# Fitting a two-helix minibinder to a DUF6455 protein

How can a small protein cover a surface where oily and charged groups sit side by side? This site, on a DUF6455 domain-containing protein from Hyphomicrobium, is mostly helical, with leucines and valines among arginines and acids, and a glycine-rich loop. A binder must bury hydrocarbon without stranding charges away from water.

Target: MEWPLCRLVERRANRMTVVMDRLGVDALTLVRRDGGCAYADARTTCLHCPYAQDCLAWLDADPPSSERPDFCPNLAVFESCRKTTT

Starting binder, 76 residues: GPSKEEMVEMGLDTFKKIQKNQVEDFEKALKEEAEASGADDEEDKKTIKKLKESNDKKIEKQKKFLEKAVESNEDD

Predicted complex (target, then binder):
């Protein structure tokens, strides 16, 4: 039997990954930042995030939103770790 | 059915499993990057050690979140 809190945890963990992918975040850059502490802090922030509904709306927009997700507490650290493209 | 305490513990075990899997994936990715570039991986090993320690420090806060979630029936 699958428990509701297990599903909640899985959904929030996956949501962070989707947000990072959408923003072009280099996960290894984030992991290396502050010796690993930046990633652990960012994940905890997403798991406890009070803006989950704003985040879902941003992710589910059709057409995809071109606006920066200013509600996101991790936006600054995510943007600082974007993949470089040339 | 499970008690509230049991539901919190199962959710917490799910957190720990996700953290462990992510750390393993990061370890593999960092090692592959260092091998491809010929770089030394000693700093990356320190980073992984600190990530594991930081994850451990977050467990109690994560438990408190799950305790609140089970009381409020919070869902996404």
């Amino acid at each position: 039997m699958e428990w509701p809190l297990c599903r909640l945890v899985e959904r929030r963990a996956n949501r962070m990954t989707v947000v990072m992918d959408r923003l072009g975040v280099d996960a290894l850059t984030l992991v290396r930042r502050d010796g690993g502490c930046a990633y652990a802090d960012a994940r905890t922030t997403c798991l406890h995030c009070p803006y989950a509904q704003d985040c879902l709306a941003w992710l589910d927009a059709d057409p995809p939103s071109s606006e920066r997700p200013d509600f996101c507490p991790n936006l600054a650290v995510f943007e600082s770790c974007r993949k470089t493209t040339t | 059915g499970p008690s509230k305490e049991e539901m919190v513990e199962m959710g917490l075990d799910t957190f720990k499993k996700i953290q462990k899997n992510q750390v393993e994936d990061f370890e593999k990715a960092l090692k592959e990057e260092a091998e491809a570039s010929g770089a030394d991986d000693e700093e990356d090993k320190k980073t992984i050690k600190k990530l594991k320690e930081s994850n451990d420090k977050k467990i109690e806060k994560q438990k408190k979140f799950l305790e609140k979630a089970v009381e409020s029936n919070e869902d996404d």

All structures and binding outcomes here come from computation rather than measurement. A script chooses the mutations, and each variant is compared with the template, the best design so far.

## Leu51→Val/Asp75→Glu

Problem: What follows from shortening a leucine in the binder's second helix while lengthening an acid in its tail?

Solution: The variant ranks far lower. Leu51 rests against target Gly36, Tyr39 and Ala40, whereas valine reaches only Gly36. Either acid at 75 just grazes target Arg11. Valine's poorer fit is a plausible cause, though the mutations are not tested separately.

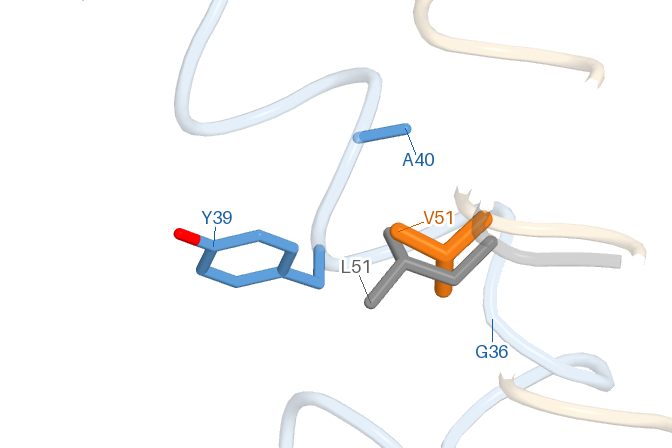
Leu51→Val beside target Gly36, Tyr39 and Ala40, with the old side chain gray, the new one orange and target residues blue. Only one of the repeated predictions is pictured each time, with dashes for its possible hydrogen bonds; the text counts only contacts that most of the models share.

## Glu74→Asp

Problem: Does it matter if a tail acid becomes one carbon shorter?

Solution: The ranking is essentially unchanged, and the template stays. Glutamate forms a salt bridge with target Arg12, which aspartate hardly reaches. That ion pair therefore seems dispensable.

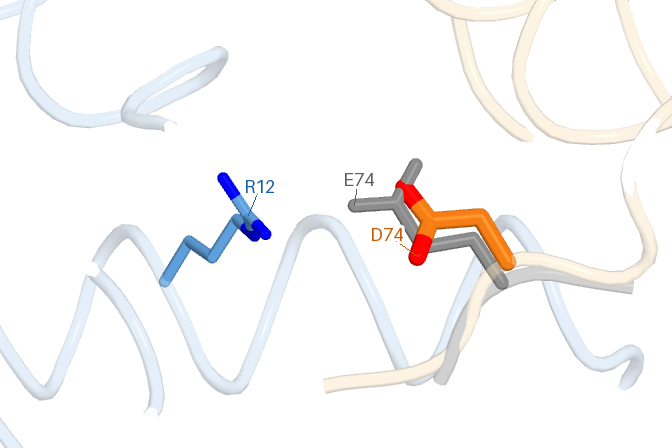
Glu74→Asp with target Arg12.

## Ile18→Arg

Problem: What happens when a hydrophobic residue in the first helix becomes a long cation?

Solution: The calculation has no clear preference, so isoleucine remains. It lies against target Val9, Glu10 and Ala13. Arginine gives up Val9 but adds a salt bridge to Glu10 and a hydrogen bond to target Asn14. Polar gains may offset the lost packing.

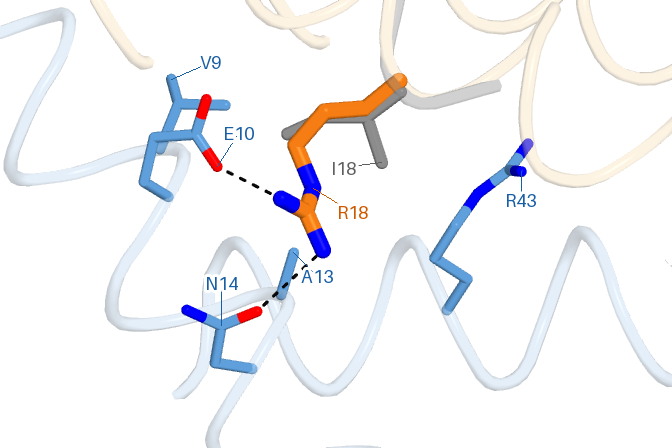
Ile18→Arg with target Val9, Glu10, Ala13, Asn14 and Arg43.

## Met7→Gln

Problem: How does an amide compare with a thioether early in the first helix?

Solution: The modelled interface improves, and this variant becomes the template. Both side chains merely brush target Leu5. Elsewhere, binder Gln19 gains a hydrogen bond to target Arg43, while binder Leu51 loses touch with target Tyr39 and Ala40. These shifts do not clearly explain the gain.

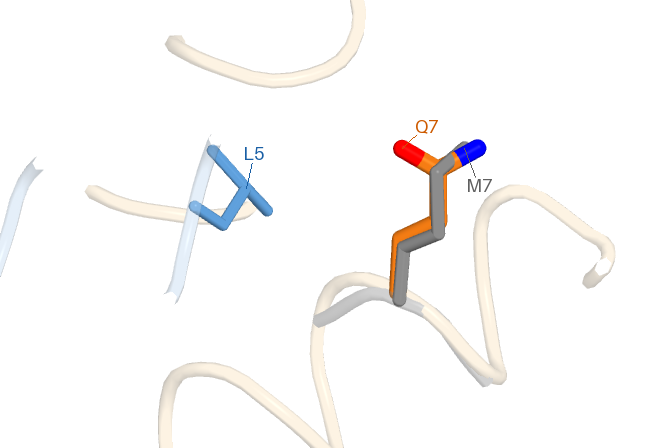
Met7→Gln with target Leu5.

## Asn55→Asp/Lys58→Asp

Problem: How does the second helix fare with two more acids?

Solution: The predicted effect is negative. Both aspartates pair with target Arg43, previously a hydrogen-bond partner of Asn55. However, Lys58's salt bridge to target Asp41 and its packing against Ala40 disappear. Extra negative charge near Asp41 may cost more than the new pairs return.

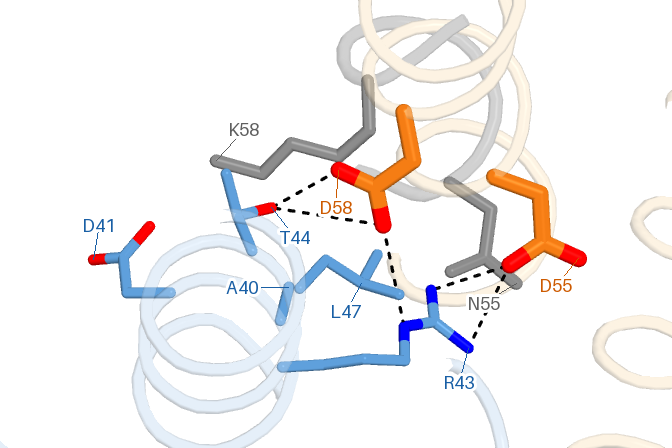
Asn55→Asp/Lys58→Asp with target Ala40, Asp41, Arg43, Thr44 and Leu47.

## Phe26→Leu/Leu51→Ala

Problem: What if one hydrophobic side chain on each helix shrinks?

Solution: This is a poorer predicted binder. Leu26 keeps the ring's partners, target Val31 and Tyr39, and adds Ala27; Ala51 still meets target Gly36. Smaller groups may fill the same spaces less fully, but neither mutation can be singled out.

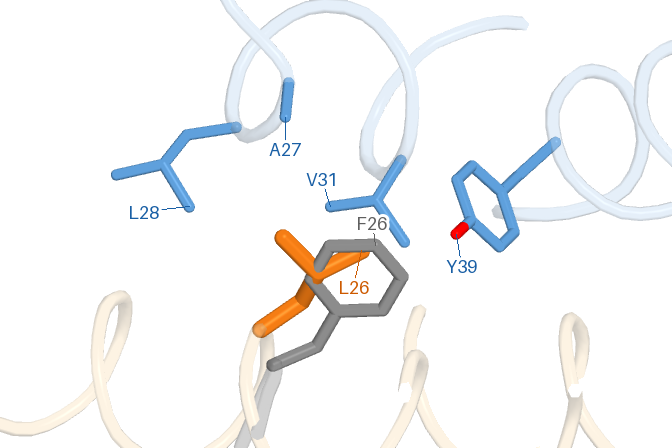
Phe26→Leu with target Ala27, Leu28, Val31 and Tyr39.

## Ala69→Val

Problem: What do two added methyl groups do late in the second helix?

Solution: The modelled interface deteriorates sharply. Alanine only skims target Leu5 and Leu8, while valine presses against Leu5, and binder Gln19 loses target Arg43. Valine's branched side chain suits helices less well and may crowd this spot.

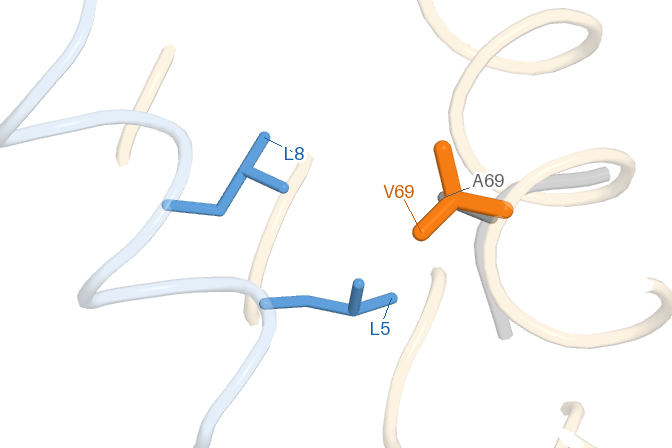
Ala69→Val with target Leu5 and Leu8.

## Leu66→Phe

Problem: How does an aromatic ring compare with leucine nearby on that helix?

Solution: The variant ranks lower. Phenylalanine retains the contact with target Leu5 and extends to Val9, but binder Gln19 and Glu74 lose target Arg43 and Arg12, respectively. The ring may shift how the helices sit.

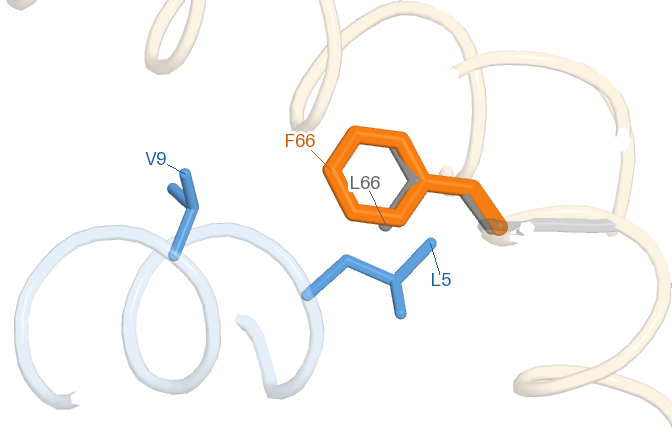
Leu66→Phe with target Leu5 and Val9.

## Leu51→Lys

Problem: What if position 51 carries a longer, positively charged side chain?

Solution: The calculation strongly disfavors it and finds no reliable bound arrangement. Leucine sits against target Gly36, where a charged amine might be shielded from water without a partner. Since the valine and alanine variants also fall behind, both shape and nonpolar character probably matter.

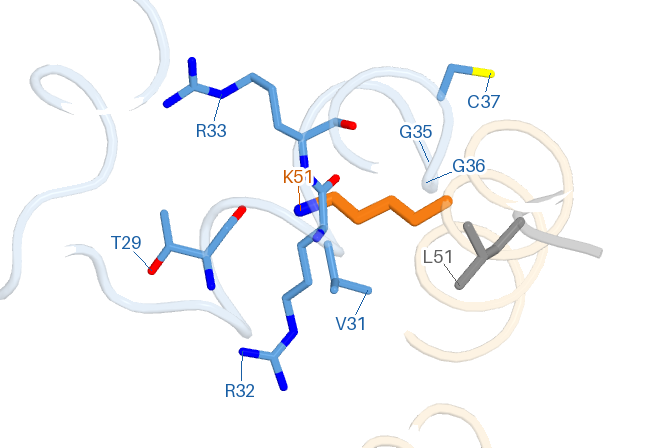
Leu51→Lys, superimposed on the template's pose, with target Val31, Arg32, Arg33, Gly35, Gly36 and Cys37.

## Glu71→Asp

Problem: Does shortening an acid at the end of the second helix register?

Solution: The predicted effect is neutral, and glutamate stays. Neither residue makes lasting contact with the target, and the charge is preserved, so little changes at the interface.

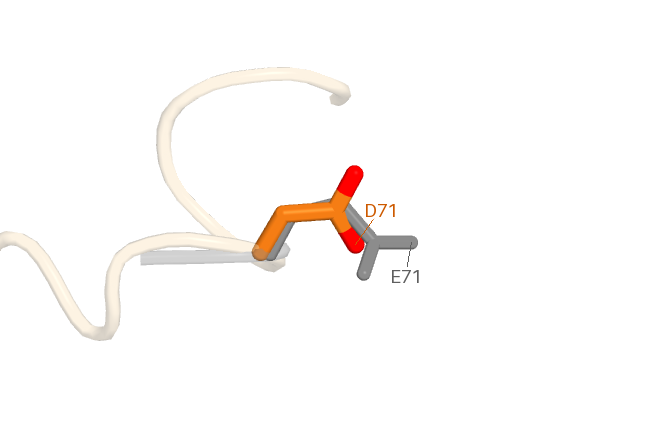
Glu71→Asp, with no target residue near enough to draw.

## Asp44→Glu/Lys58→Leu

Problem: What comes of a longer acid and a lysine-to-leucine swap in the second helix?

Solution: The pair is disfavored by the calculation. Glu44 fails to keep Asp44's salt bridge with target Arg32. Leu58 settles against target Thr44 and Leu47, abandoning Ala40 and the bridge to Asp41. Both variants that lose this Asp41 bridge fall behind, suggesting that it matters, though each carries another mutation.

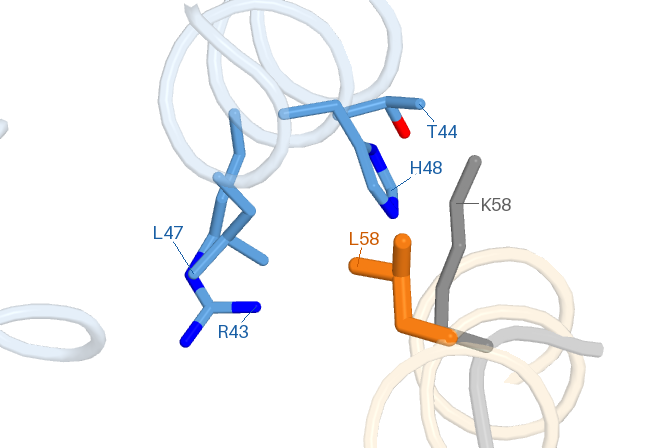
Lys58→Leu, with the old binder superimposed on the new pose, beside target Arg43, Thr44, Leu47 and His48.

## Thr14→Val/Ala29→Ile

Problem: How does the first helix respond to greater hydrophobicity?

Solution: The result is a much poorer predicted binder. Position 14 still meets target Cys6, Val9 and Glu10, and position 29 still meets Leu28. Elsewhere, binder Ile18 loses target Glu10, and Gln19 loses Arg43. Threonine's missing hydroxyl or isoleucine's bulk could be responsible; the contacts do not settle it.

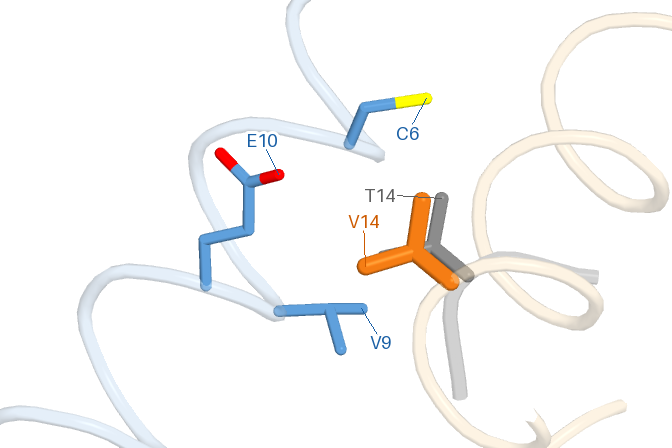
Thr14→Val with target Cys6, Val9 and Glu10.

## Lys50→Met/Glu74→Ile

Problem: What if two charges, in the second helix and the tail, become nonpolar?

Solution: The predicted effect is positive, making this the new template. Methionine lies against target Gly35, as lysine does. Ile74 exchanges the seemingly dispensable bridge to target Arg12 for packing on Leu8, and binder Phe26 gains target Ala27 and Leu28. Added hydrophobic burial is a reasonable explanation, but the credit belongs to the pair.

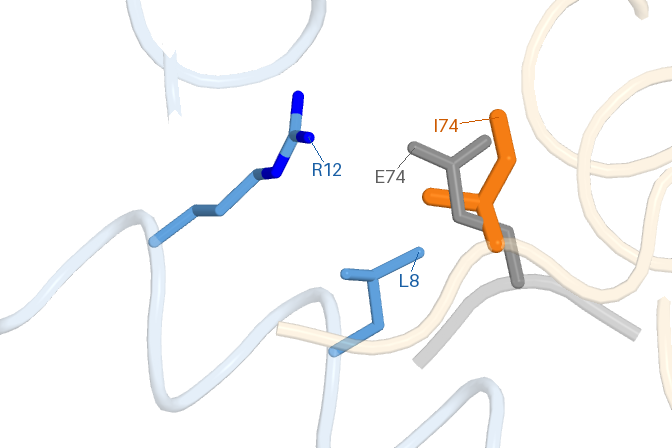
Glu74→Ile with target Leu8 and Arg12.

## Phe65→Glu/Leu66→Pro

Problem: What happens when neighboring hydrophobic residues in the second helix become glutamate and proline?

Solution: The variant ranks much lower. Phe65 packs against target His48 and Leu66 against Leu5, but neither replacement holds a steady contact. Proline also lacks the backbone hydrogen that helical bonding needs, so distortion may compound the lost packing.

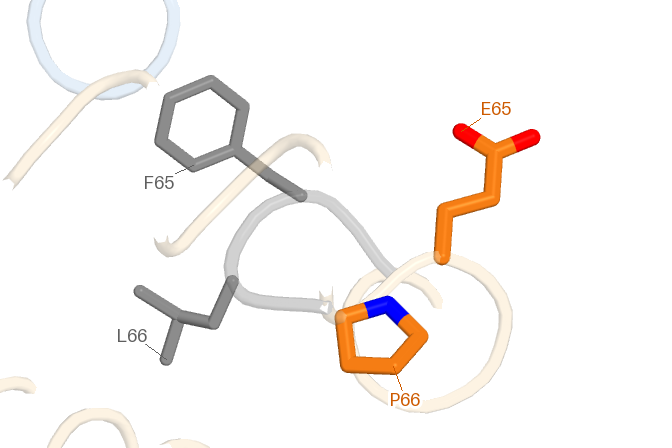
Phe65→Glu/Leu66→Pro, with the old binder superimposed on the new pose and no target residue near enough to draw.

## Lys17→Arg

Problem: Does exchanging one cation for another in the first helix matter?

Solution: The modelled interface deteriorates. Lysine has no stable target partner, whereas arginine forms a salt bridge with target Glu10. The contacts leave the decline unexplained, and show that a new ion pair need not help.

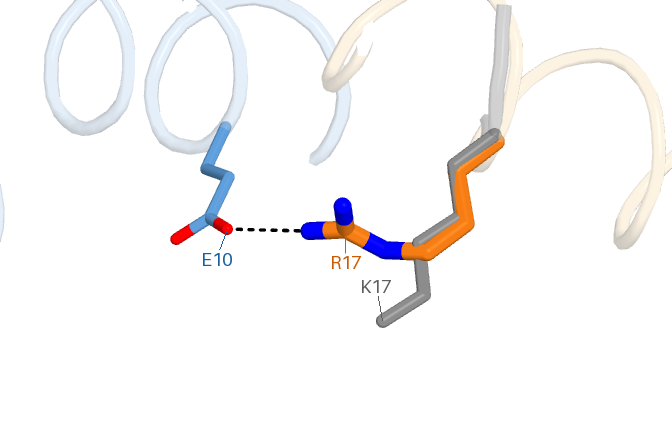
Lys17→Arg with target Glu10.

## Phe26→Tyr

Problem: What does one hydroxyl do to the ring at position 26?

Solution: The predicted effect is strongly negative. Tyrosine keeps target Ala27, Val31 and Tyr39 but loses Leu28, and binder Asn55 loses its hydrogen bond to target Arg43. A hydroxyl is probably costly in this nonpolar patch. Together with the leucine variant, this suggests a preference for a large, wholly nonpolar ring.

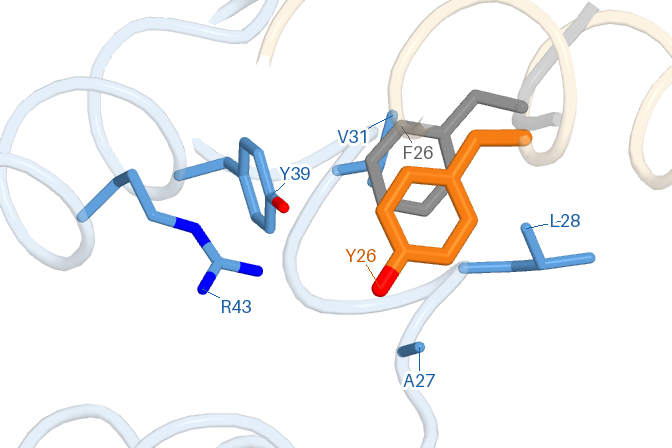
Phe26→Tyr with target Ala27, Leu28, Val31, Tyr39 and Arg43.

## Glu33→Asn/Asp76→Leu

Problem: What follows from neutralizing acids in the first helix and at the chain's end?

Solution: The ranking barely moves, so the template stands. Asn33 replaces a salt bridge to target Arg32 with a hydrogen bond and touches Leu28. Leu76 trades bridges to target Arg12 and Arg15 for packing against Arg7 and Leu8, keeping a backbone hydrogen bond to Arg15. Gains and losses may cancel.

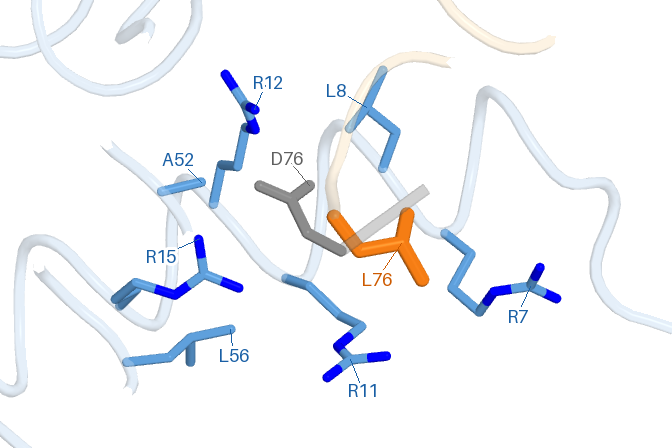
Asp76→Leu with target Arg7, Leu8, Arg11, Arg12, Arg15, Ala52 and Leu56.

## What this target wants from a binder

The best design carries Met7→Gln/Lys50→Met/Glu74→Ile. It ranks far higher than the start, and its interface is predicted with confidence.

Final binder: GPSKEEQVEMGLDTFKKIQKNQVEDFEKALKEEAEASGADDEEDKKTIKMLKESNDKKIEKQKKFLEKAVESNIDD

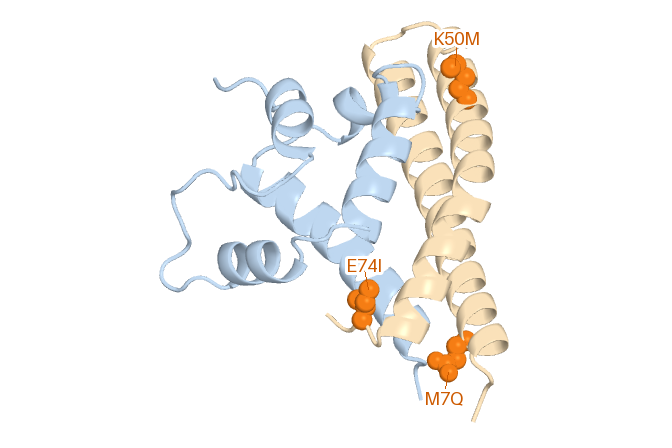
The final complex, with the target pale blue, the binder pale orange and side chains that differ from the start as orange spheres.

The predictions favor closely fitted nonpolar side chains: binder Phe26 on target Ala27, Leu28, Val31 and Tyr39, Leu51 against the glycine loop, and Leu66 on target Leu5, with Phe65 beside it on His48. Binder Thr14, Phe15 and Ile18 cover target Val9, although position 18 also accepts arginine. Met50 and Ile74 are favored together, as is glutamine at 7.

Among polar contacts, the favored design keeps binder Lys58 paired with target Asp41 and Asp44 with Arg32, while binder Gln22 and Asn55 hydrogen-bond to target Arg43. The tail appears more forgiving, since salt bridges at 74 and 76 can be given up without a predicted net loss.

The predictions argue against a hydroxyl at binder position 26, a charge or smaller residue at 51, extra bulk at 66 or 69, arginine at 17, valine at 14 combined with isoleucine at 29, and proline within the second helix. On this surface, they favor side chains that fit their surroundings over ones that simply add contacts.